# Reshaping a nanobody interface on a DUF2442 domain-containing protein

The surface this nanobody covers on its target, a DUF2442 domain-containing protein, is a hydrophobic patch assembled from strands, loops and a helix, with charged side chains around it. Nothing here has been assayed: the structures and every effect on binding are a model's predictions.

Target sequence: MDHAPILVHRIAPTGGRRVVIRIRGVDTVLGVAFSDQDLIEFLRRLDVPGPEDLVLGDSEVIAWQGGKPHVYEERDDV

Starting nanobody: QVKLQQSGGGLVQPGGSLRLSCAASESNIWILQAGWYRQAPGNQRELVATIDVAGIINYADSVKGRFTISRDNAKNTVYLQMNNLEPGDTAVYYCNLEAVVPSTRLGEYWGQGTQVTVSS

Backbone model:
């Protein structure tokens, strides 16, 4: 369901994924992640406990919207 | 379940100060937003102040410049410093947390309330 506070948007046309925190229905952009490490860093700056485990363990705290988890570029054969 | 323990209320003269505390019982809690609300008899509960994990703070107009919300992540505790208190500040004050705990997704938790009375 839509109860995850960390939202990782679909992969942008320019690559990367916008990362948003949703608090009481208000979205705040944290930045654009190009890797799991970038996402981990955004969470660490928010004092998230165990940010590596949340990202790498596919925690329900993170919702991956539109693209597969851990993928930050669309495959493009053209 | 997460329990919120409030403290710090009481009776104070106009112009006085009080500091409210709200401590969460769960050690592995990640607090996304903390807030203080108040309700006087016969009135609706109203927002006093909020602070979120991104550092954004909001105050009701009626308390700006007099009240300060803060938090101590190491203690999982949220504070409301109330200065220059007025009789209109008399109410039951409730803390509220939007937070994640290990066994649940995002949840909302309310403290039991503490009475603040400002009277000559």
């Amino acid at each position: 369901m839509d109860h995850a506070p960390i939202l990782v948007h679909r992969i942008a046309p320019t690559g990367g994924r916008r990362v948003v925190i949703r608090i009481r229905g208000v979205d705040t952009v944290l930045g654009v992640a190009f890797s799991d490490q970038d996402l981990i860093e955004f969470l660490r700056r928010l004092d998230v406990p165990g940010p590596e485990d949340l990202v790498l363990g596919d925690s329900e705290v993170i919702a991956w919207q539109g693209g597969k988890p851990h993928v930050y570029e669309e495959r493009d054969d053209v | 379940q997460v329990k919120l323990q409030q403290s710090g209320g009481g009776l104070v003269q106009p112009g006085g100060s009080l500091r409210l505390s709200c401590a969460a019982s769960e050690s592995n809690i990640w607090i996304l937003q903390a807030g203080w609300y108040r309700q006087a008899p016969g009135n609706q509960r109203e927002l006093v102040a909020t602070i979120d994990v991104a550092g954004i703070i909001n105050y009701a107009d009626s308390v700006k410049g007099r009240f300060t919300i803060s938090r101590d992540n190491a203690k999982n505790t949220v504070y409301l410093q109330m200065n220059n208190l007025e009789p209109g500040d008399t109410a039951v004050y409730y803390c509220n947390l939007e937070a994640v705990v290990p066994s649940t997704r995002l949840g909302e938790y309310w403290g039991q309330g503490t009475q603040v009375t400002v009277s000559s």

Numbering is sequential along each chain and follows no antibody scheme. Initially, binder W30 in CDR1 lies against target I6, I21, V48, P49 and V61 and hydrogen-bonds to the backbone of target L46. Binder Q33, N96, E98 and E108 converge on target R24. Each candidate makes one replacement in the binder and is compared with the parent sequence, the best design so far.

## V100->A

Binder V100, in CDR3, only grazes target P5 and V61. In the alanine mutant, predicted binding is diminished. The model finds no reliable pose for it, and such light contacts hardly explain the loss; the valine may help shape the loop.

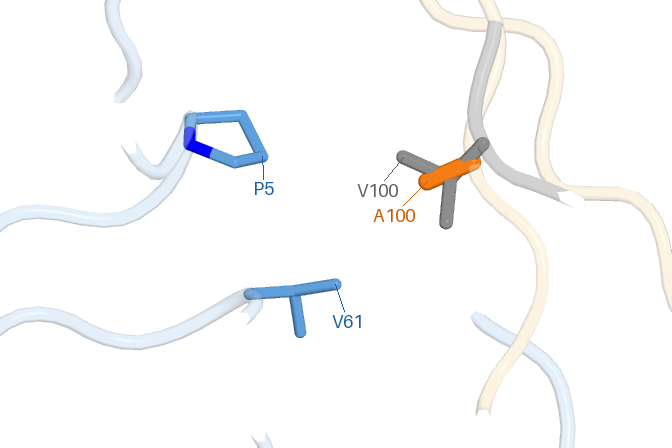
V100->A beside target P5 and V61, with the old side chain gray, the new one orange and target residues blue. Dashes in these pictures mark polar contacts in a single prediction; a bond that most other predictions lack is treated as absent in the text.

## L32->I

In CDR1, L32 rests against target P5 and I23. With isoleucine here, predicted binding goes down. There is no trustworthy pose to inspect, but the two residues are isomers, so the position probably responds to shape as well as hydrophobicity.

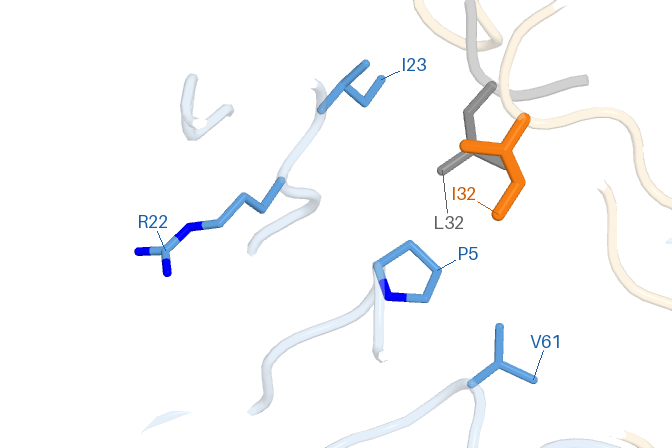
L32->I with target P5, R22, I23 and V61.

## L32->W

Assuming the binder acquires tryptophan in place of that same leucine against target P5 and I23, the complex is expected to be less stable. Again the pose is uncertain. An indole may be too bulky for a space that suits leucine, and L32 stays.

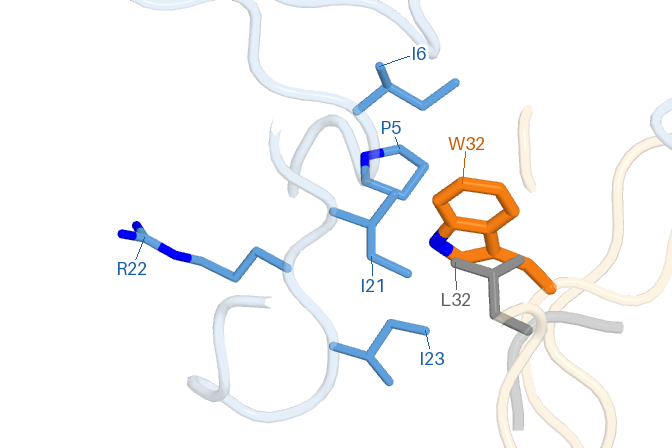
L32->W with target P5, I6, I21, R22 and I23.

## D52->E

D52, in CDR2, touches target I23. If it is lengthened to glutamate, affinity is predicted to stay about the same. E52 meets the same isoleucine and finds no new partner, so the extra methylene seems to add little. The parent sequence keeps aspartate.

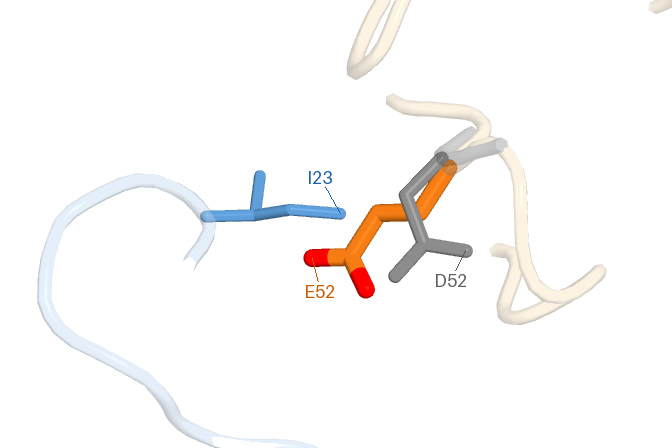
D52->E next to target I23.

## A54->F

A54, also in CDR2, just brushes target L46. The computed outcome for phenylalanine, relative to the parent sequence, is a gain, and F54 is carried forward.

The ring reaches target I21, I23, T28 and L30 on the strands as well as L46 on the helix. Elsewhere, binder Q33 settles against target R24, while binder D52 leaves target I23. The likely benefit is burial of a largely nonpolar surface that a methyl group is too small to cover.

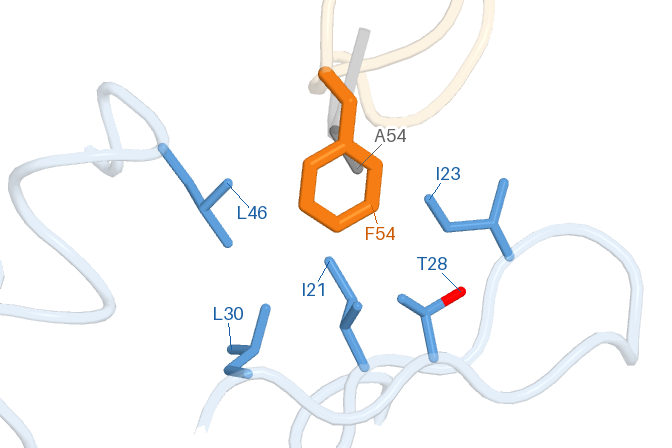
A54->F among target I21, I23, T28, L30 and L46.

## G107->R

G107, in CDR3, has no consistent contact with the target. In the arginine mutant, modelled binding is greatly diminished, and the candidate is dropped. R107 only skims target D2, although binder R105 gains contact with that aspartate and binder L106 with target H3. Perhaps the loop, with its present neighbours, gives up glycine's flexibility without placing the charge usefully.

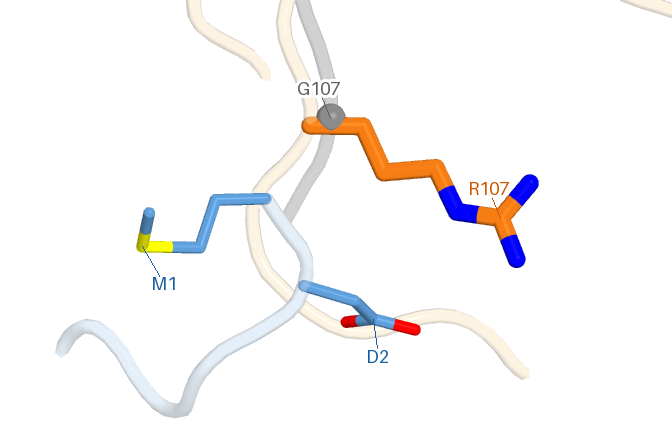
G107->R near target M1 and D2.

## N96->L

N96, at the base of CDR3, hydrogen-bonds to target R24. On replacement with leucine, predicted binding falls. The leucine side chain cannot make that bond and scarcely reaches the arginine. Binder E98 also loses its packing and backbone hydrogen bond to target R24, and binder L32 comes off target I23. A new contact between binder V100 and target V61 apparently cannot make up for the disturbed polar network.

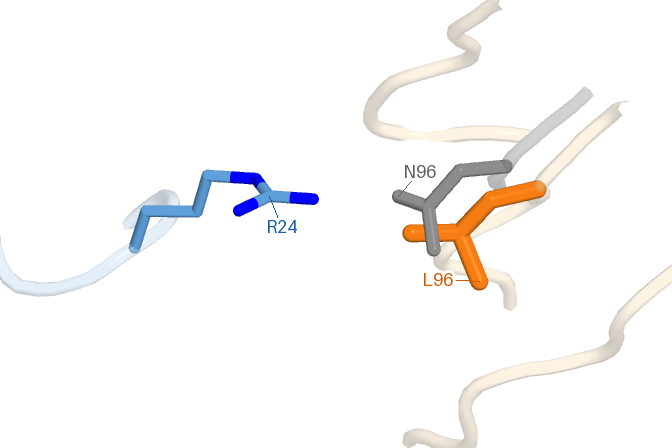
N96->L beside target R24.

## N96->Q

Glutamine retains the amide that binder N96 presents to target R24, on a longer stem. Assuming the binder takes it, the modelled complex is less stable, so N96 stays. Q96 still bonds to the arginine, but binder E98 loses its bond to that residue's backbone and binder E108 loses its salt bridge. Both replacements at 96 suggest that the network needs a polar group at asparagine's reach.

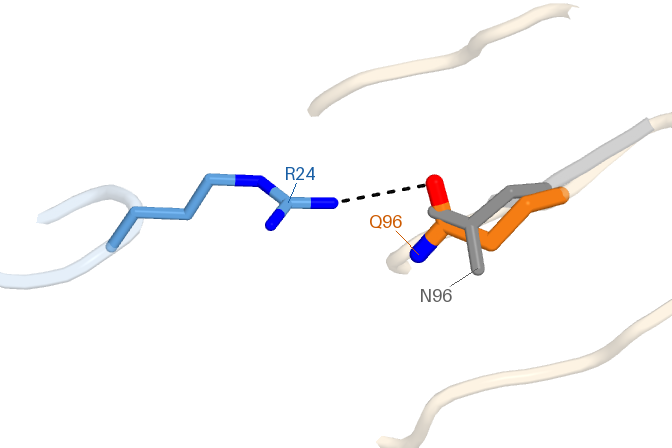
N96->Q beside target R24.

## S103->R

S103 sits in CDR3 without a lasting target contact. In the event of a change to arginine, computed affinity stays roughly level. R103 finds no steady partner either, and a contact gained between binder V100 and target V61 makes no evident difference. Serine is retained.

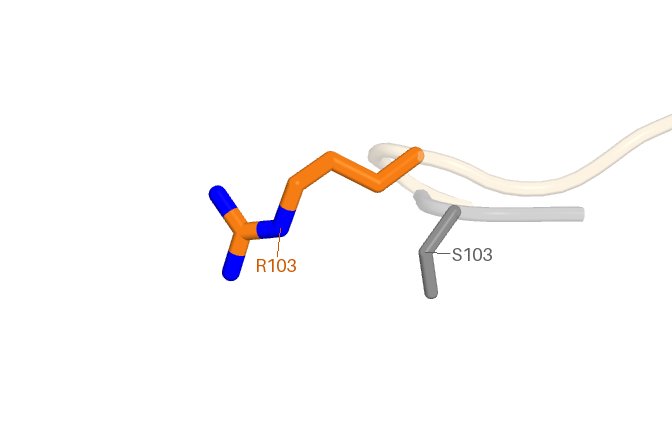
S103->R, with no target residue close enough to draw.

## L106->A

L106, in CDR3, leans on target P5. Against the parent sequence, the predicted outcome for alanine is a gain, and A106 joins F54.

Alanine keeps the proline contact, adds one with target H3, and forms a main-chain hydrogen bond with that histidine's backbone. Binder R105 now lies against target D2 and A4, and binder E98 touches target I23. Removing bulk probably lets CDR3 draw alongside the target's N-terminal segment, close enough for the backbones to pair.

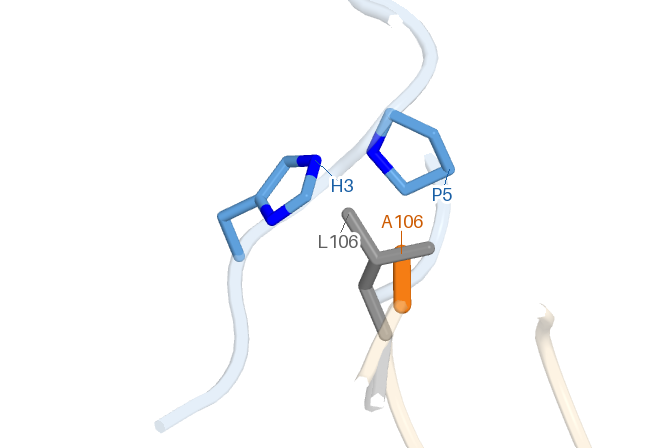
L106->A with target H3 and P5.

## R105->G

Binder R105 now spans target D2, H3, A4 and E60. In the glycine mutant, predicted binding is sharply diminished, so arginine stays. G105 makes only glancing contact with target M1. The backbone bond between binder A106 and target H3 disappears, and binder F54 and E98 both lose target I23. The arginine appears to anchor the loop, and glycine's flexibility may compound its removal.

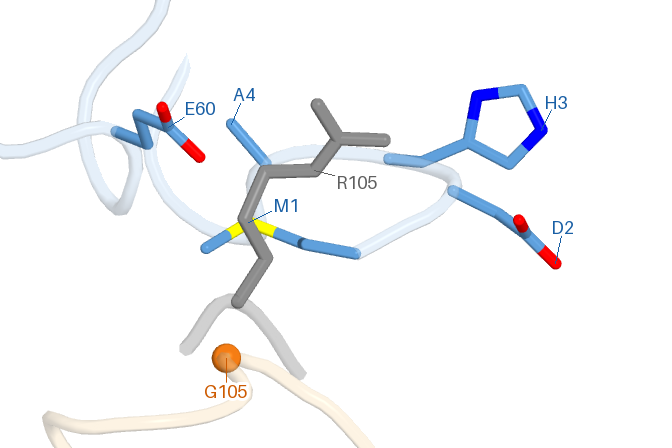
R105->G with target M1, D2, H3, A4 and E60.

## G107->R alongside A106

In the current parent sequence, G107 lightly touches target M1. With arginine in its place, predicted binding goes up, and R107 is carried forward. It lies against target D2 and forms a salt bridge, while binder R105 gains a hydrogen bond to the same aspartate's backbone.

This replacement gives a large predicted loss in the earlier parent sequence, which differs only in having leucine at 106. The likely explanation is that the backbone pairing allowed by A106 puts the arginine where it can use its charge.

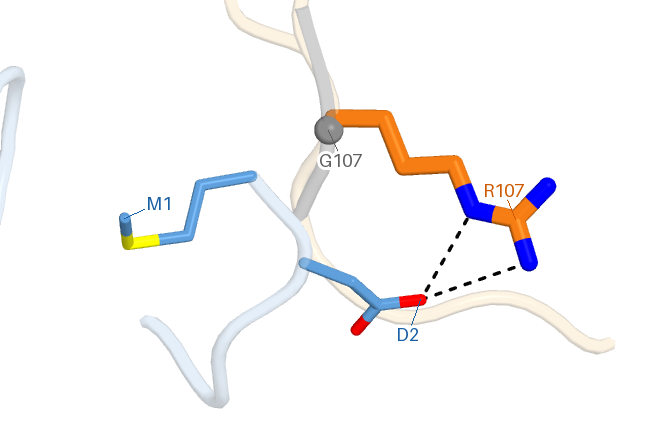
G107->R with target M1 and D2.

## S103->R alongside A106 and R107

Binder S103 still has no regular partner on the target. Assuming it becomes arginine in this remodelled loop, the complex is expected to be about as stable as before. R103 again makes no steady contact, presumably facing solvent, and is not kept.

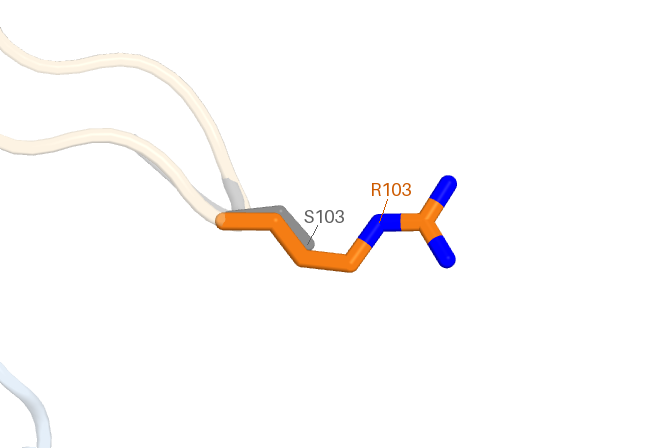
S103->R, with no target residue within drawing range.

## E98->Y

E98, in CDR3, lies against target R24 and hydrogen-bonds to its backbone. In the event of a tyrosine replacement, affinity is predicted to decrease steeply. Y98 contacts target I23 and R24 but lacks the hydrogen bond; binder Q33 also loses its packing against target R24, and binder A106 against target H3. An aromatic ring seems a poor exchange for a carboxylate beside this arginine, and E98 stays.

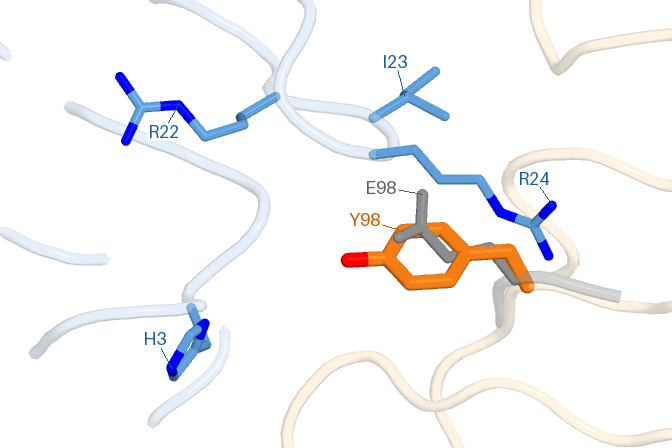
E98->Y with target H3, R22, I23 and R24.

## G55->R

G55, in CDR2, makes no persistent target contact. The modelled outcome for arginine, compared with the parent sequence, is a wash, and glycine is retained. R55 does form a salt bridge with target D47, but the cost of desolvating and ordering a long side chain may cancel its value.

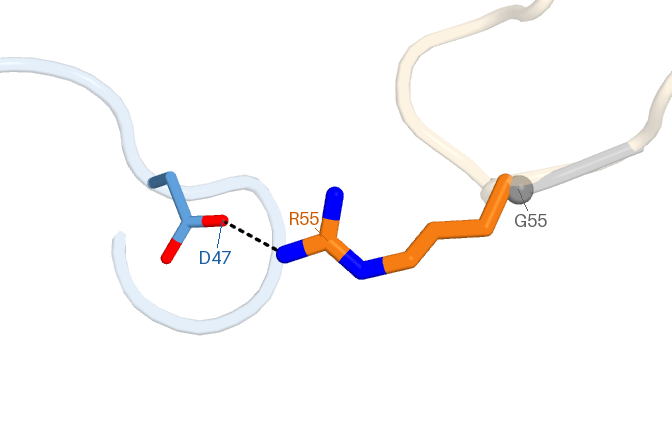
G55->R near target D47.

## L32->V

Binder L32 still contacts target P5 and I23. In the valine mutant, computed binding is diminished. V32 keeps the isoleucine contact but loses the proline. Binder W30 picks up target P5, and binder E98 gains a hydrogen bond to target H3 and a salt bridge to target R24, yet these apparently do not compensate. Taken with isoleucine and tryptophan, this points to a preference for leucine's particular reach and shape.

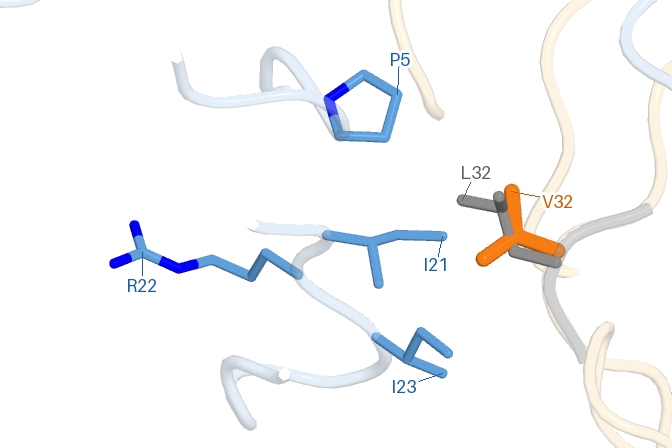
L32->V with target P5, I21, R22 and I23.

## I29->V

I29, in CDR1, has only marginal contact with target P49. On shortening it to valine, predicted binding stays put. V29 is just as peripheral, so the missing methyl probably matters little, and the parent sequence is unchanged.

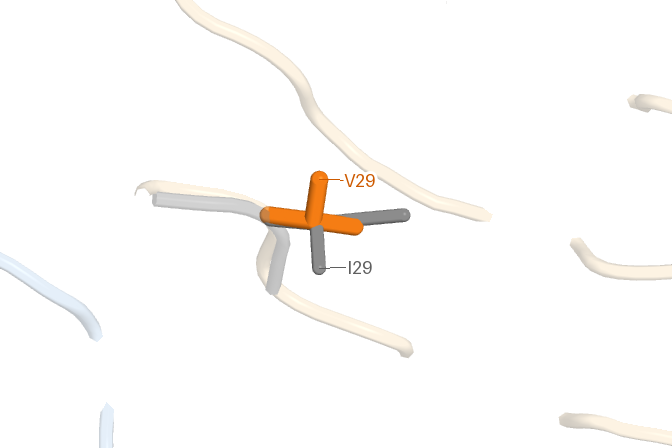
I29->V, with no target residue near enough to be shown.

## The resulting design and what the target favors

The best design carries A54->F, L106->A and G107->R. Its predicted binding is far better than that of the starting nanobody, and its interface is modelled with confidence.

Final sequence: QVKLQQSGGGLVQPGGSLRLSCAASESNIWILQAGWYRQAPGNQRELVATIDVFGIINYADSVKGRFTISRDNAKNTVYLQMNNLEPGDTAVYYCNLEAVVPSTRAREYWGQGTQVTVSS

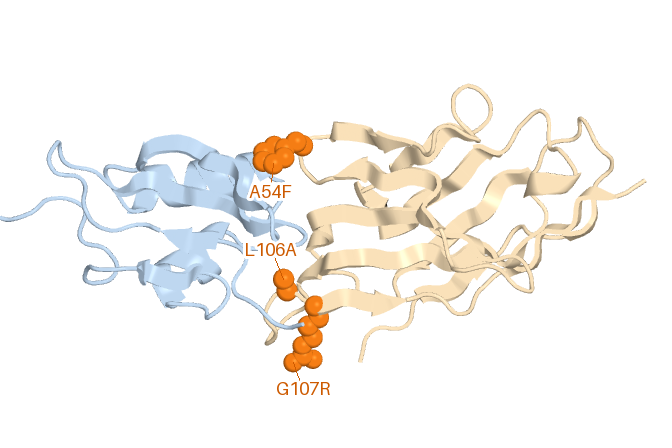
The whole final complex, with the target pale blue, the binder pale orange and side chains that differ from the start as orange spheres.

The predictions favor well-fitted hydrophobic side chains over the target's I21, I23 and L46 patch. Binder W30 and V53 sit there, though neither is varied; phenylalanine at 54 extends the coverage, and leucine at 32 outperforms the smaller, larger and differently branched alternatives tried. Around target R24, they favor an intact polar cluster of binder Q33, N96, E98 and E108, particularly the short amide at 96 and the carboxylate at 98.

Along the target's N-terminus, the preferred binder motif is R105, A106 and R107: a small residue that permits backbone pairing with target H3, flanked by arginines that engage target D2. The predictions argue against trimming binder V100 or R105, putting leucine, glutamine or tyrosine at the cluster positions where they are tried, and introducing R107 while leucine occupies 106. The replacements at binder 29, 52, 55 and 103 offer no clear predicted benefit, even when one adds a salt bridge.